# Mutating a nanobody against a Thiocapsa HPt domain-containing protein

The starting design was a 121-residue nanobody (VHH) set against a largely helical surface of an HPt domain-containing protein from Thiocapsa. All structures and binding outcomes here were computed, and none was measured.

Target sequence, possibly one domain of the protein: MSVSNHISNKQIIDERVLQDIRDLMEADFPGLVERFIVDAGSLLDEIEDALAQDDAGRVHRAAHTLKASSASLGASALSECAKAFETMGRSGHLDGAADQFATAREQYRLVTELLEQRLRDAHPNIPSQD

Starting binder: QVQLQESGGGLVQAGGSLRLSCAASGRTFDDYNMGWYRQAPGKERELVATILFDDEAFYADSVRGRFTIARDNAKNTVYLQMNSLNPEDTAVYYCNAFGLEDDSNDVEDYWGQGTQVTVSS

Here is the predicted structure of the unmutated complex.
């Protein structure tokens, strides 16, 4: 998996950033995480649709937001994926976007799993939902 | 080349107010998360206020209601308005910017050199 070698030098989650936000937010942290998961998923859906329509402007705008929101929780690898789409959208050159999107979707899955684990670890009395 | 420069610190009586400024140069930070940390003598540095890329702001419980963080992207500057100061607020205050560099694949931390706030009883 060629892209994974590049991404493997980055943390799925930067623990310092996430811990600082968790410590600041306290009781509000679960809401922030849940909002991020929903919003990031929607932004990826927007990027996918924009790619299918060859709409570089929409790719750029959705990727910009995903890059910033991912970075705010320390989701460095996902933020890096979003930066790649932001660059493609800004330049109008969408070559290779389909492979990059598969990588971004996998990073979203990994980030979501780790964040949900952190919610369970911080609040062990909250029932797991499957 | 990228710099964060704090100003506005000083000595103030308990109950007083100060406004800290953090001027950024070398790049724009409008899509970065900006924050104020503080470090009192003998203590670890702590995040006390942050303003996210979408201008949503969050505060530590110890300062909520007294401190306000604000961002002015046109001036590439973030502010911390500190009201109702007490001696426990005495610390060096640091500006921080956190985000992904355009020219690298690393998440970047930027820190100012700090500004001293001293609140006398």

Numbering runs sequentially along each chain, without an antibody scheme. The binder's framework and CDR2 met the target's early helices: Y37 hydrogen-bonded to target D20, L47 and T50 lay against target L24, F58 covered target M25, and E56 formed a salt bridge with target R35. Binder D31, N33 and F53 lined the target stretch from H64 to S72. CDR3 reached target S76, E80 and K83, while its D102 and D109 paired with target K67 and R16.

Each trial mutated the best binder so far, called the parent sequence.

## Trial 1: N33D

With N33D in place, the binder was predicted to underperform the parent sequence. N33 in CDR1 had rested against target S72, and the variant could not be placed with confidence. Aspartate is nearly the same size as asparagine, so the likely problem was a negative charge with no positive partner.

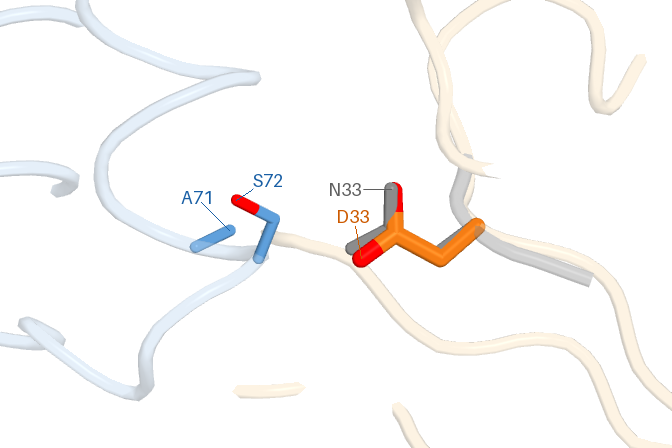
N33D is laid onto the parent's pose near target A71 and S72, with the old side chain gray, the new one orange and target residues blue. The close-ups each come from a single predicted structure, whose polar contacts are dashed; a bond that most other predictions lack is treated as absent in the text.

## Trial 2: F58S

Versus the parent sequence, the F58S variant was predicted to be the weaker binder. The CDR2 phenylalanine had covered target M25, and no reliable pose emerged with serine. Methionine sits well against aromatic rings, a contact that a small polar group probably could not replace.

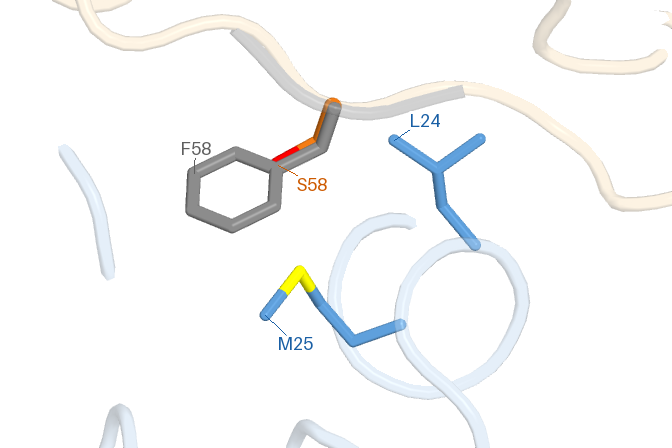
F58S is overlaid on the parent's pose beside target L24 and M25.

## Trial 3: T50S

For T50S, the computed call was worse. T50 in CDR2 had touched target L24, and the variant's placement was uncertain. Serine keeps the hydroxyl but lacks the methyl group, suggesting that this small nonpolar contact mattered.

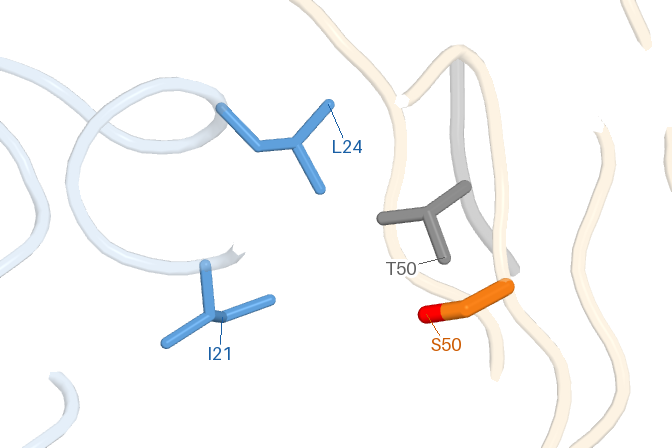
T50S is shown with target I21 and L24.

## Trial 4: F53L

Carrying F53L, the binder fell behind the parent sequence in the prediction. F53 in CDR2 had lain over target A68 and S69, whereas leucine yielded no dependable pose. Such small residues leave a shallow helix face, which may suit a broad ring better than a branched chain.

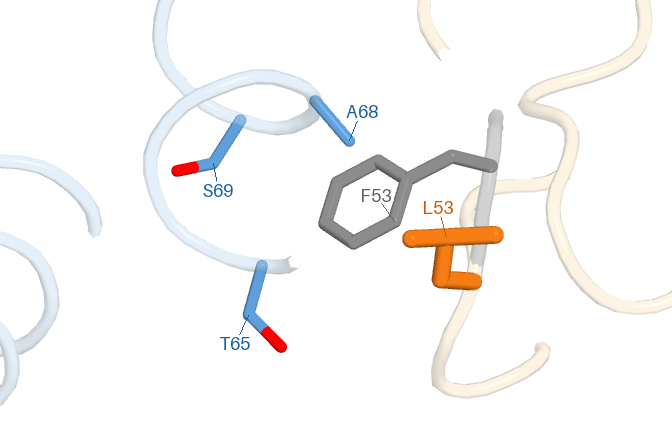
F53L is shown with target T65, A68 and S69.

## Trial 5: F53W and D106F

Against the parent sequence, the F53W/D106F variant was modelled as the stronger binder. W53 kept the contacts with target A68 and S69 and extended to T65. In CDR3, D106 had lacked a steady partner, and F106 grazed target E80.

Wider coverage of the helix and removal of an acid near E80 were both plausible gains. The pose also shifted, so neither mutation could be credited alone. Both were carried forward.

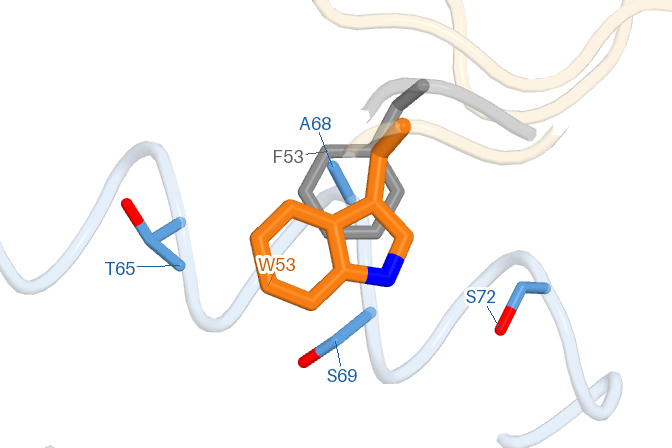
F53W is shown with target T65, A68, S69 and S72.

## Trial 6: F98L and S104Y

The predicted call on F98L with S104Y was far worse. In the parent's shifted pose, CDR3 residue F98 touched target A71, while S104 had no lasting contact. The variant had no trustworthy pose. A bulky tyrosine may have disturbed the loop, or leucine may have fitted poorly in this setting, but the effects could not be separated.

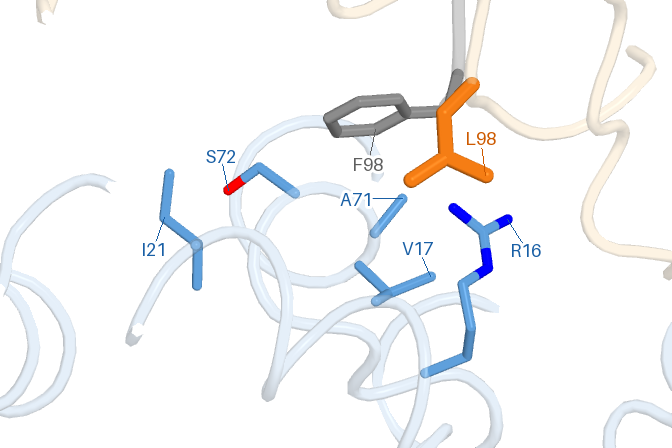
F98L is shown with target R16, V17, I21, A71 and S72.

## Trial 7: E56I

With E56I, the binder was predicted to underperform the parent sequence by a wide margin. E56 in CDR2 had formed a salt bridge with target R35, and the variant found no clear placement. Isoleucine cannot pair with arginine, so this bridge was probably an important anchor.

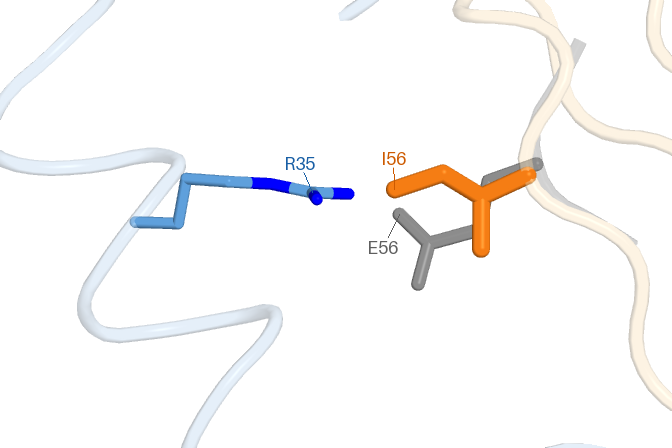
E56I is shown with target R35.

## Trial 8: D54R and S104T

Relative to the parent sequence, the D54R/S104T variant was expected to bind more weakly. D54 in CDR2 had only brushed target R35. R54 gained a salt bridge with target D39 but brought positive charge close to R35. In CDR3, T104 lightly touched target K83, where serine had made no steady contact. Repulsion may have outweighed the new bridge, although the threonine could also have contributed.

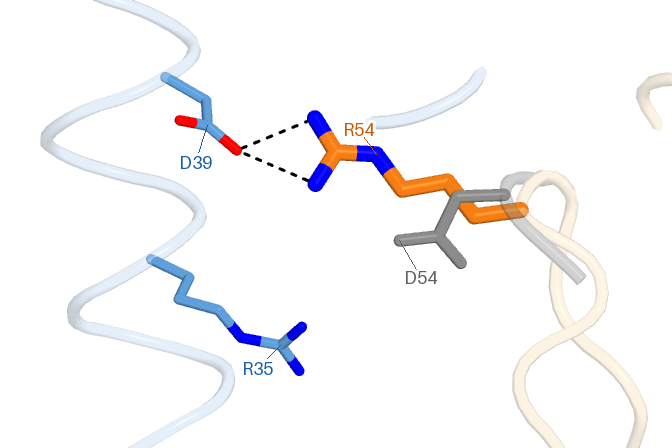
D54R is shown with target R35 and D39.

## Trial 9: F58S

F58S, now in the parent containing W53 and F106, again drew a computed call of worse. F58 had still covered target M25, and serine again left the pose unresolved. The same outcome in both backgrounds supported a role for the ring.

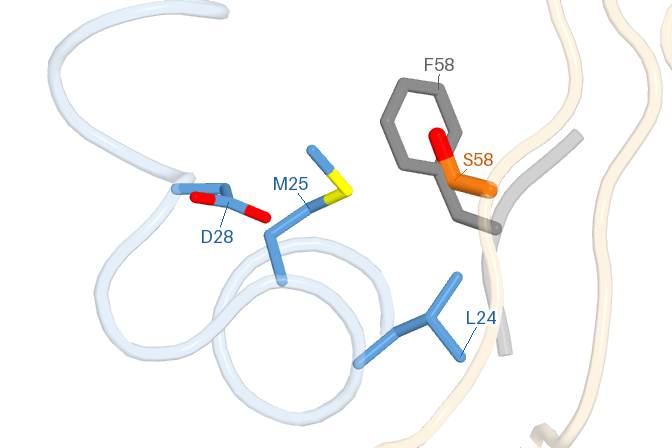
F58S is laid onto the parent's pose near target L24, M25 and D28.

## Trial 10: D54G

With D54G in place, the modelled binder fell far short of the parent sequence. D54 had made only marginal contact with target R35, yet the variant could not be positioned reliably. That contact hardly explained so large a loss. Aspartate may have offered longer-range attraction, or glycine may have loosened CDR2.

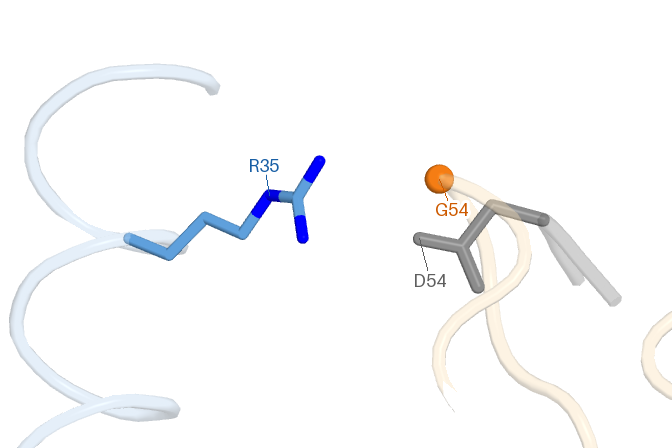
D54G is shown with target R35.

## Trial 11: F98N, G99L and F106K

Versus the parent sequence, the F98N/G99L/F106K variant was predicted to be a much weaker binder. Among these CDR3 residues, F98 had rested on target A71, G99 had skimmed it, and F106 had grazed target E80. No convincing pose remained. Lost nonpolar surface or crowding at the former glycine could have been responsible, and any attraction between K106 and E80 did not compensate.

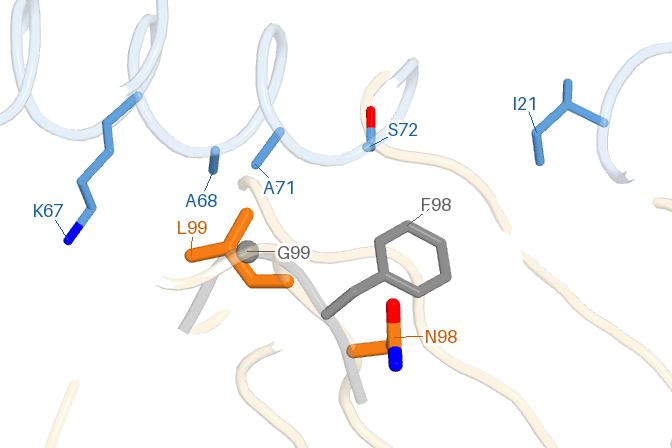
F98N and G99L are shown with target I21, K67, A68, A71 and S72.

## Trial 12: N33T

For N33T, the computed call was better. Asparagine had rested against target S72, while threonine touched it only lightly, so added contact did not explain the gain. Together with N33D, the result suggested that this CDR1 site suited a compact, uncharged residue. T33 entered the parent sequence.

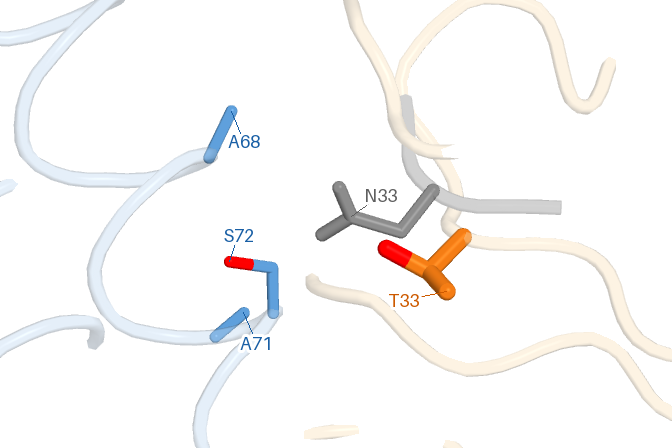
N33T is shown with target A68, A71 and S72.

## Trial 13: L100Y, D102L and D109W

With L100Y, D102L and D109W together, the binder was predicted to trail far behind the parent sequence. In CDR3, L100 had lain against target K67, E80 and K83. D102 had formed salt bridges with target K67 and R90 and a backbone hydrogen bond to K83, despite sitting near the acidic E86. D109 had paired with target R16.

The variant had no well-defined pose. Replacing acids with hydrophobic groups probably stranded the target's basic residues, though no single mutation was isolated.

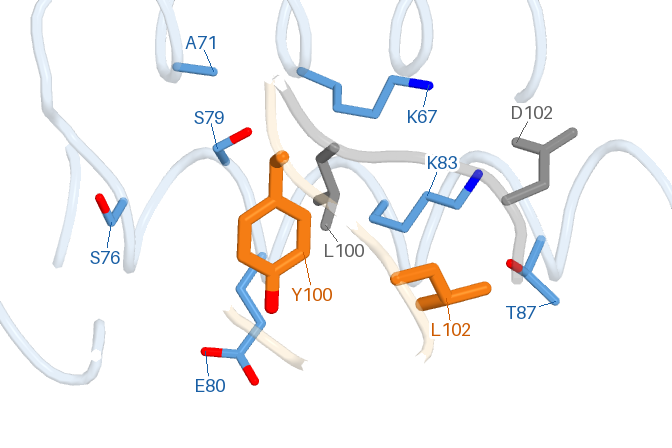
L100Y and D102L are shown with target K67, A71, S76, S79, E80, K83 and T87.

## Trial 14: E101D

Compared with the parent sequence, the E101D variant was the stronger binder in the prediction. Both residues made a backbone hydrogen bond from CDR3 to target K83. Elsewhere, binder D31 regained its salt bridge with target K67, and binder F106 settled against target E80. The shorter acid may have helped indirectly by adjusting the loop. D101 was retained.

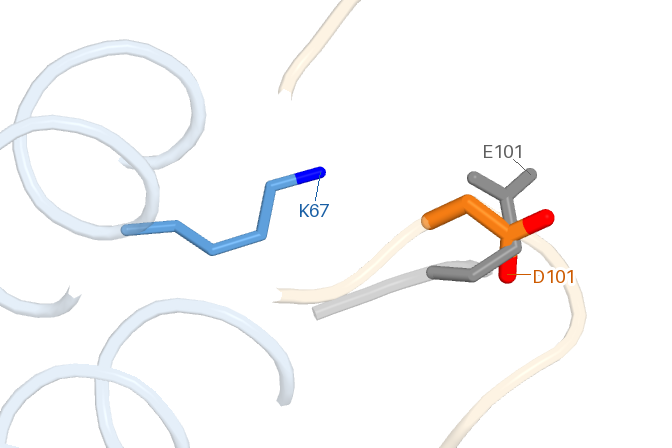
E101D is shown with target K67.

## Trial 15: T50K and W53H

The predicted call on T50K with W53H was far worse. In CDR2, T50 had touched target L24 and W53 had spanned target T65, A68 and S69. The variant's pose was uncertain. A long, charged lysine suits a leucine neighbor poorly, and histidine is smaller and more polar than tryptophan, so either could have caused the loss.

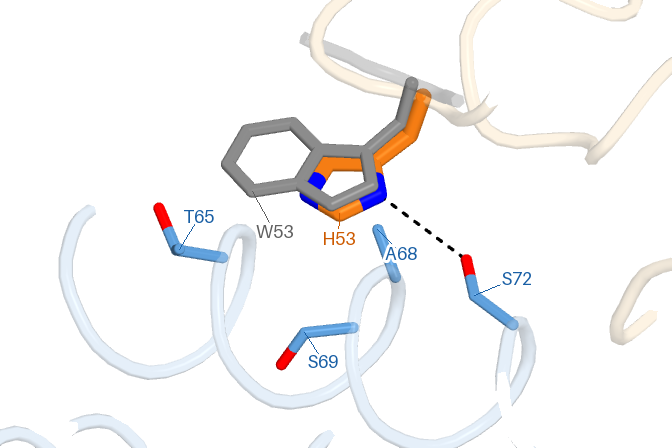
W53H is shown with target T65, A68, S69 and S72.

## Trial 16: V107L

With V107L alone, the binder was computed to underperform the parent sequence heavily. V107 in CDR3 had contacted target S76 and E80, with a backbone hydrogen bond to the latter. L107 kept S76 but traded E80 for target I7 and A71.

Binder L4, Y110 and Q113 picked up target S2, S4 and M1, respectively. Meanwhile, binder D31 and Y37 lost hydrogen bonds to target H64 and R16, and binder D102 lost its bridge to target R90. In this background, the new N-terminal contacts apparently did not repay the rearrangement.

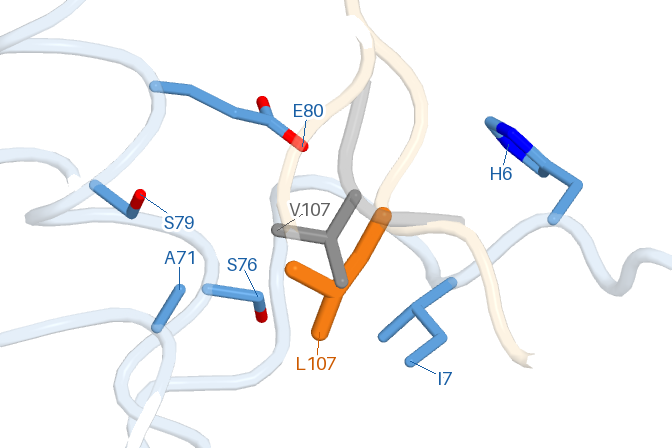
V107L is shown with target H6, I7, A71, S76, S79 and E80.

## Trial 17: Y32F, F98L and V107L

Versus the parent sequence, the Y32F/F98L/V107L variant was predicted to be the stronger binder. Position 32 in CDR1 had no steady target contact before or after. In CDR3, F98 had touched target D14, V17 and A71, while L98 met V17 and S72. L107 gave up target E80, lay against I7, A71, G74 and S76, and formed a backbone-to-backbone hydrogen bond with I7.

Binder E108 gained a hydrogen bond and side-chain contact with target H6, and binder D102 bridged to target K83 instead of R90. Hydrogen bonds from binder D31 to target H64 and from binder D101 to target K83 were lost.

Both leucines had appeared in losing variants, so their value seemed to depend on context. The smaller L98 may have made room for L107 near target A71, although a contribution from F32 could not be excluded. All three mutations were kept.

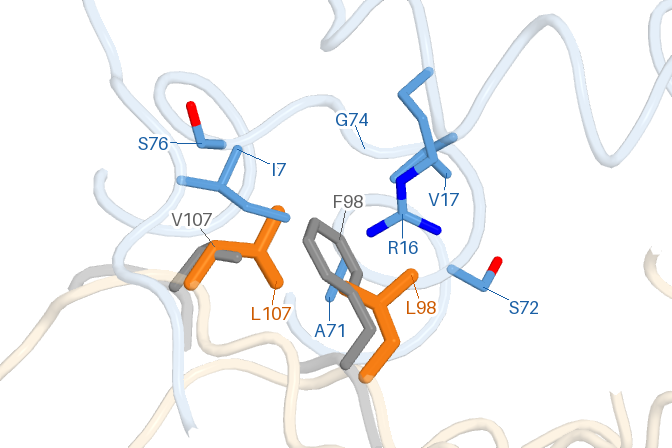
V107L and F98L are shown with target I7, R16, V17, A71, S72, G74 and S76.

## The resulting design

The best design came from trial 17 and carried Y32F, N33T, F53W, F98L, E101D, D106F and V107L.

Final binder: QVQLQESGGGLVQAGGSLRLSCAASGRTFDDFTMGWYRQAPGKERELVATILWDDEAFYADSVRGRFTIARDNAKNTVYLQMNSLNPEDTAVYYCNALGLDDDSNFLEDYWGQGTQVTVSS

It was predicted to bind far better than the start, with a confidently modelled interface. Binder L107, D109 and W111 paired backbone to backbone with target I7, N5 and V3, as neighboring β-strands do. Binder F106 now lay against target H6.

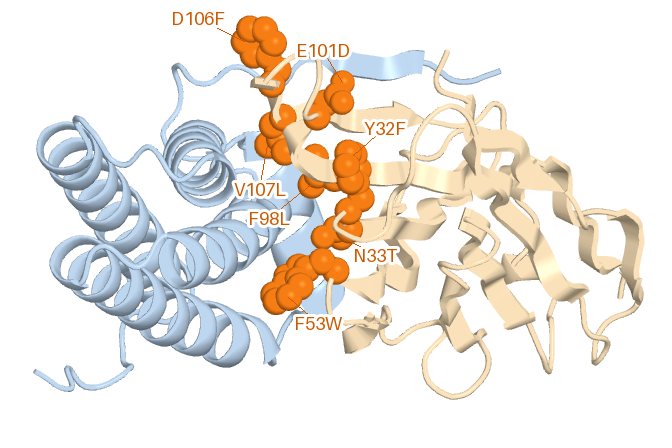
The whole final complex is shown with the target pale blue, the binder pale orange and side chains that differ from the start as orange spheres.

## What this target wants from a binder

The predictions favored nonpolar cover on the target's helices: a broad aromatic at binder position 53 over T65, A68 and S69, phenylalanine at 58 over M25, and threonine at 50 against L24. They also favored keeping acids opposite the target's basic residues, most clearly binder E56 at R35 and, less directly, binder D102 at K67 and K83 and binder D109 at R16. Binder D54, T33 and D101 were preferred for reasons their own contacts did not settle.

In CDR3, the predictions favored leucines at 98 and 107 when introduced together with F32, in a pose that ran along the target's N-terminal strand. They disfavored V107L alone, a negative charge at binder position 33, smaller side chains at 50, 53 or 58, and variants that stripped acids from around target R35, K67 or R16.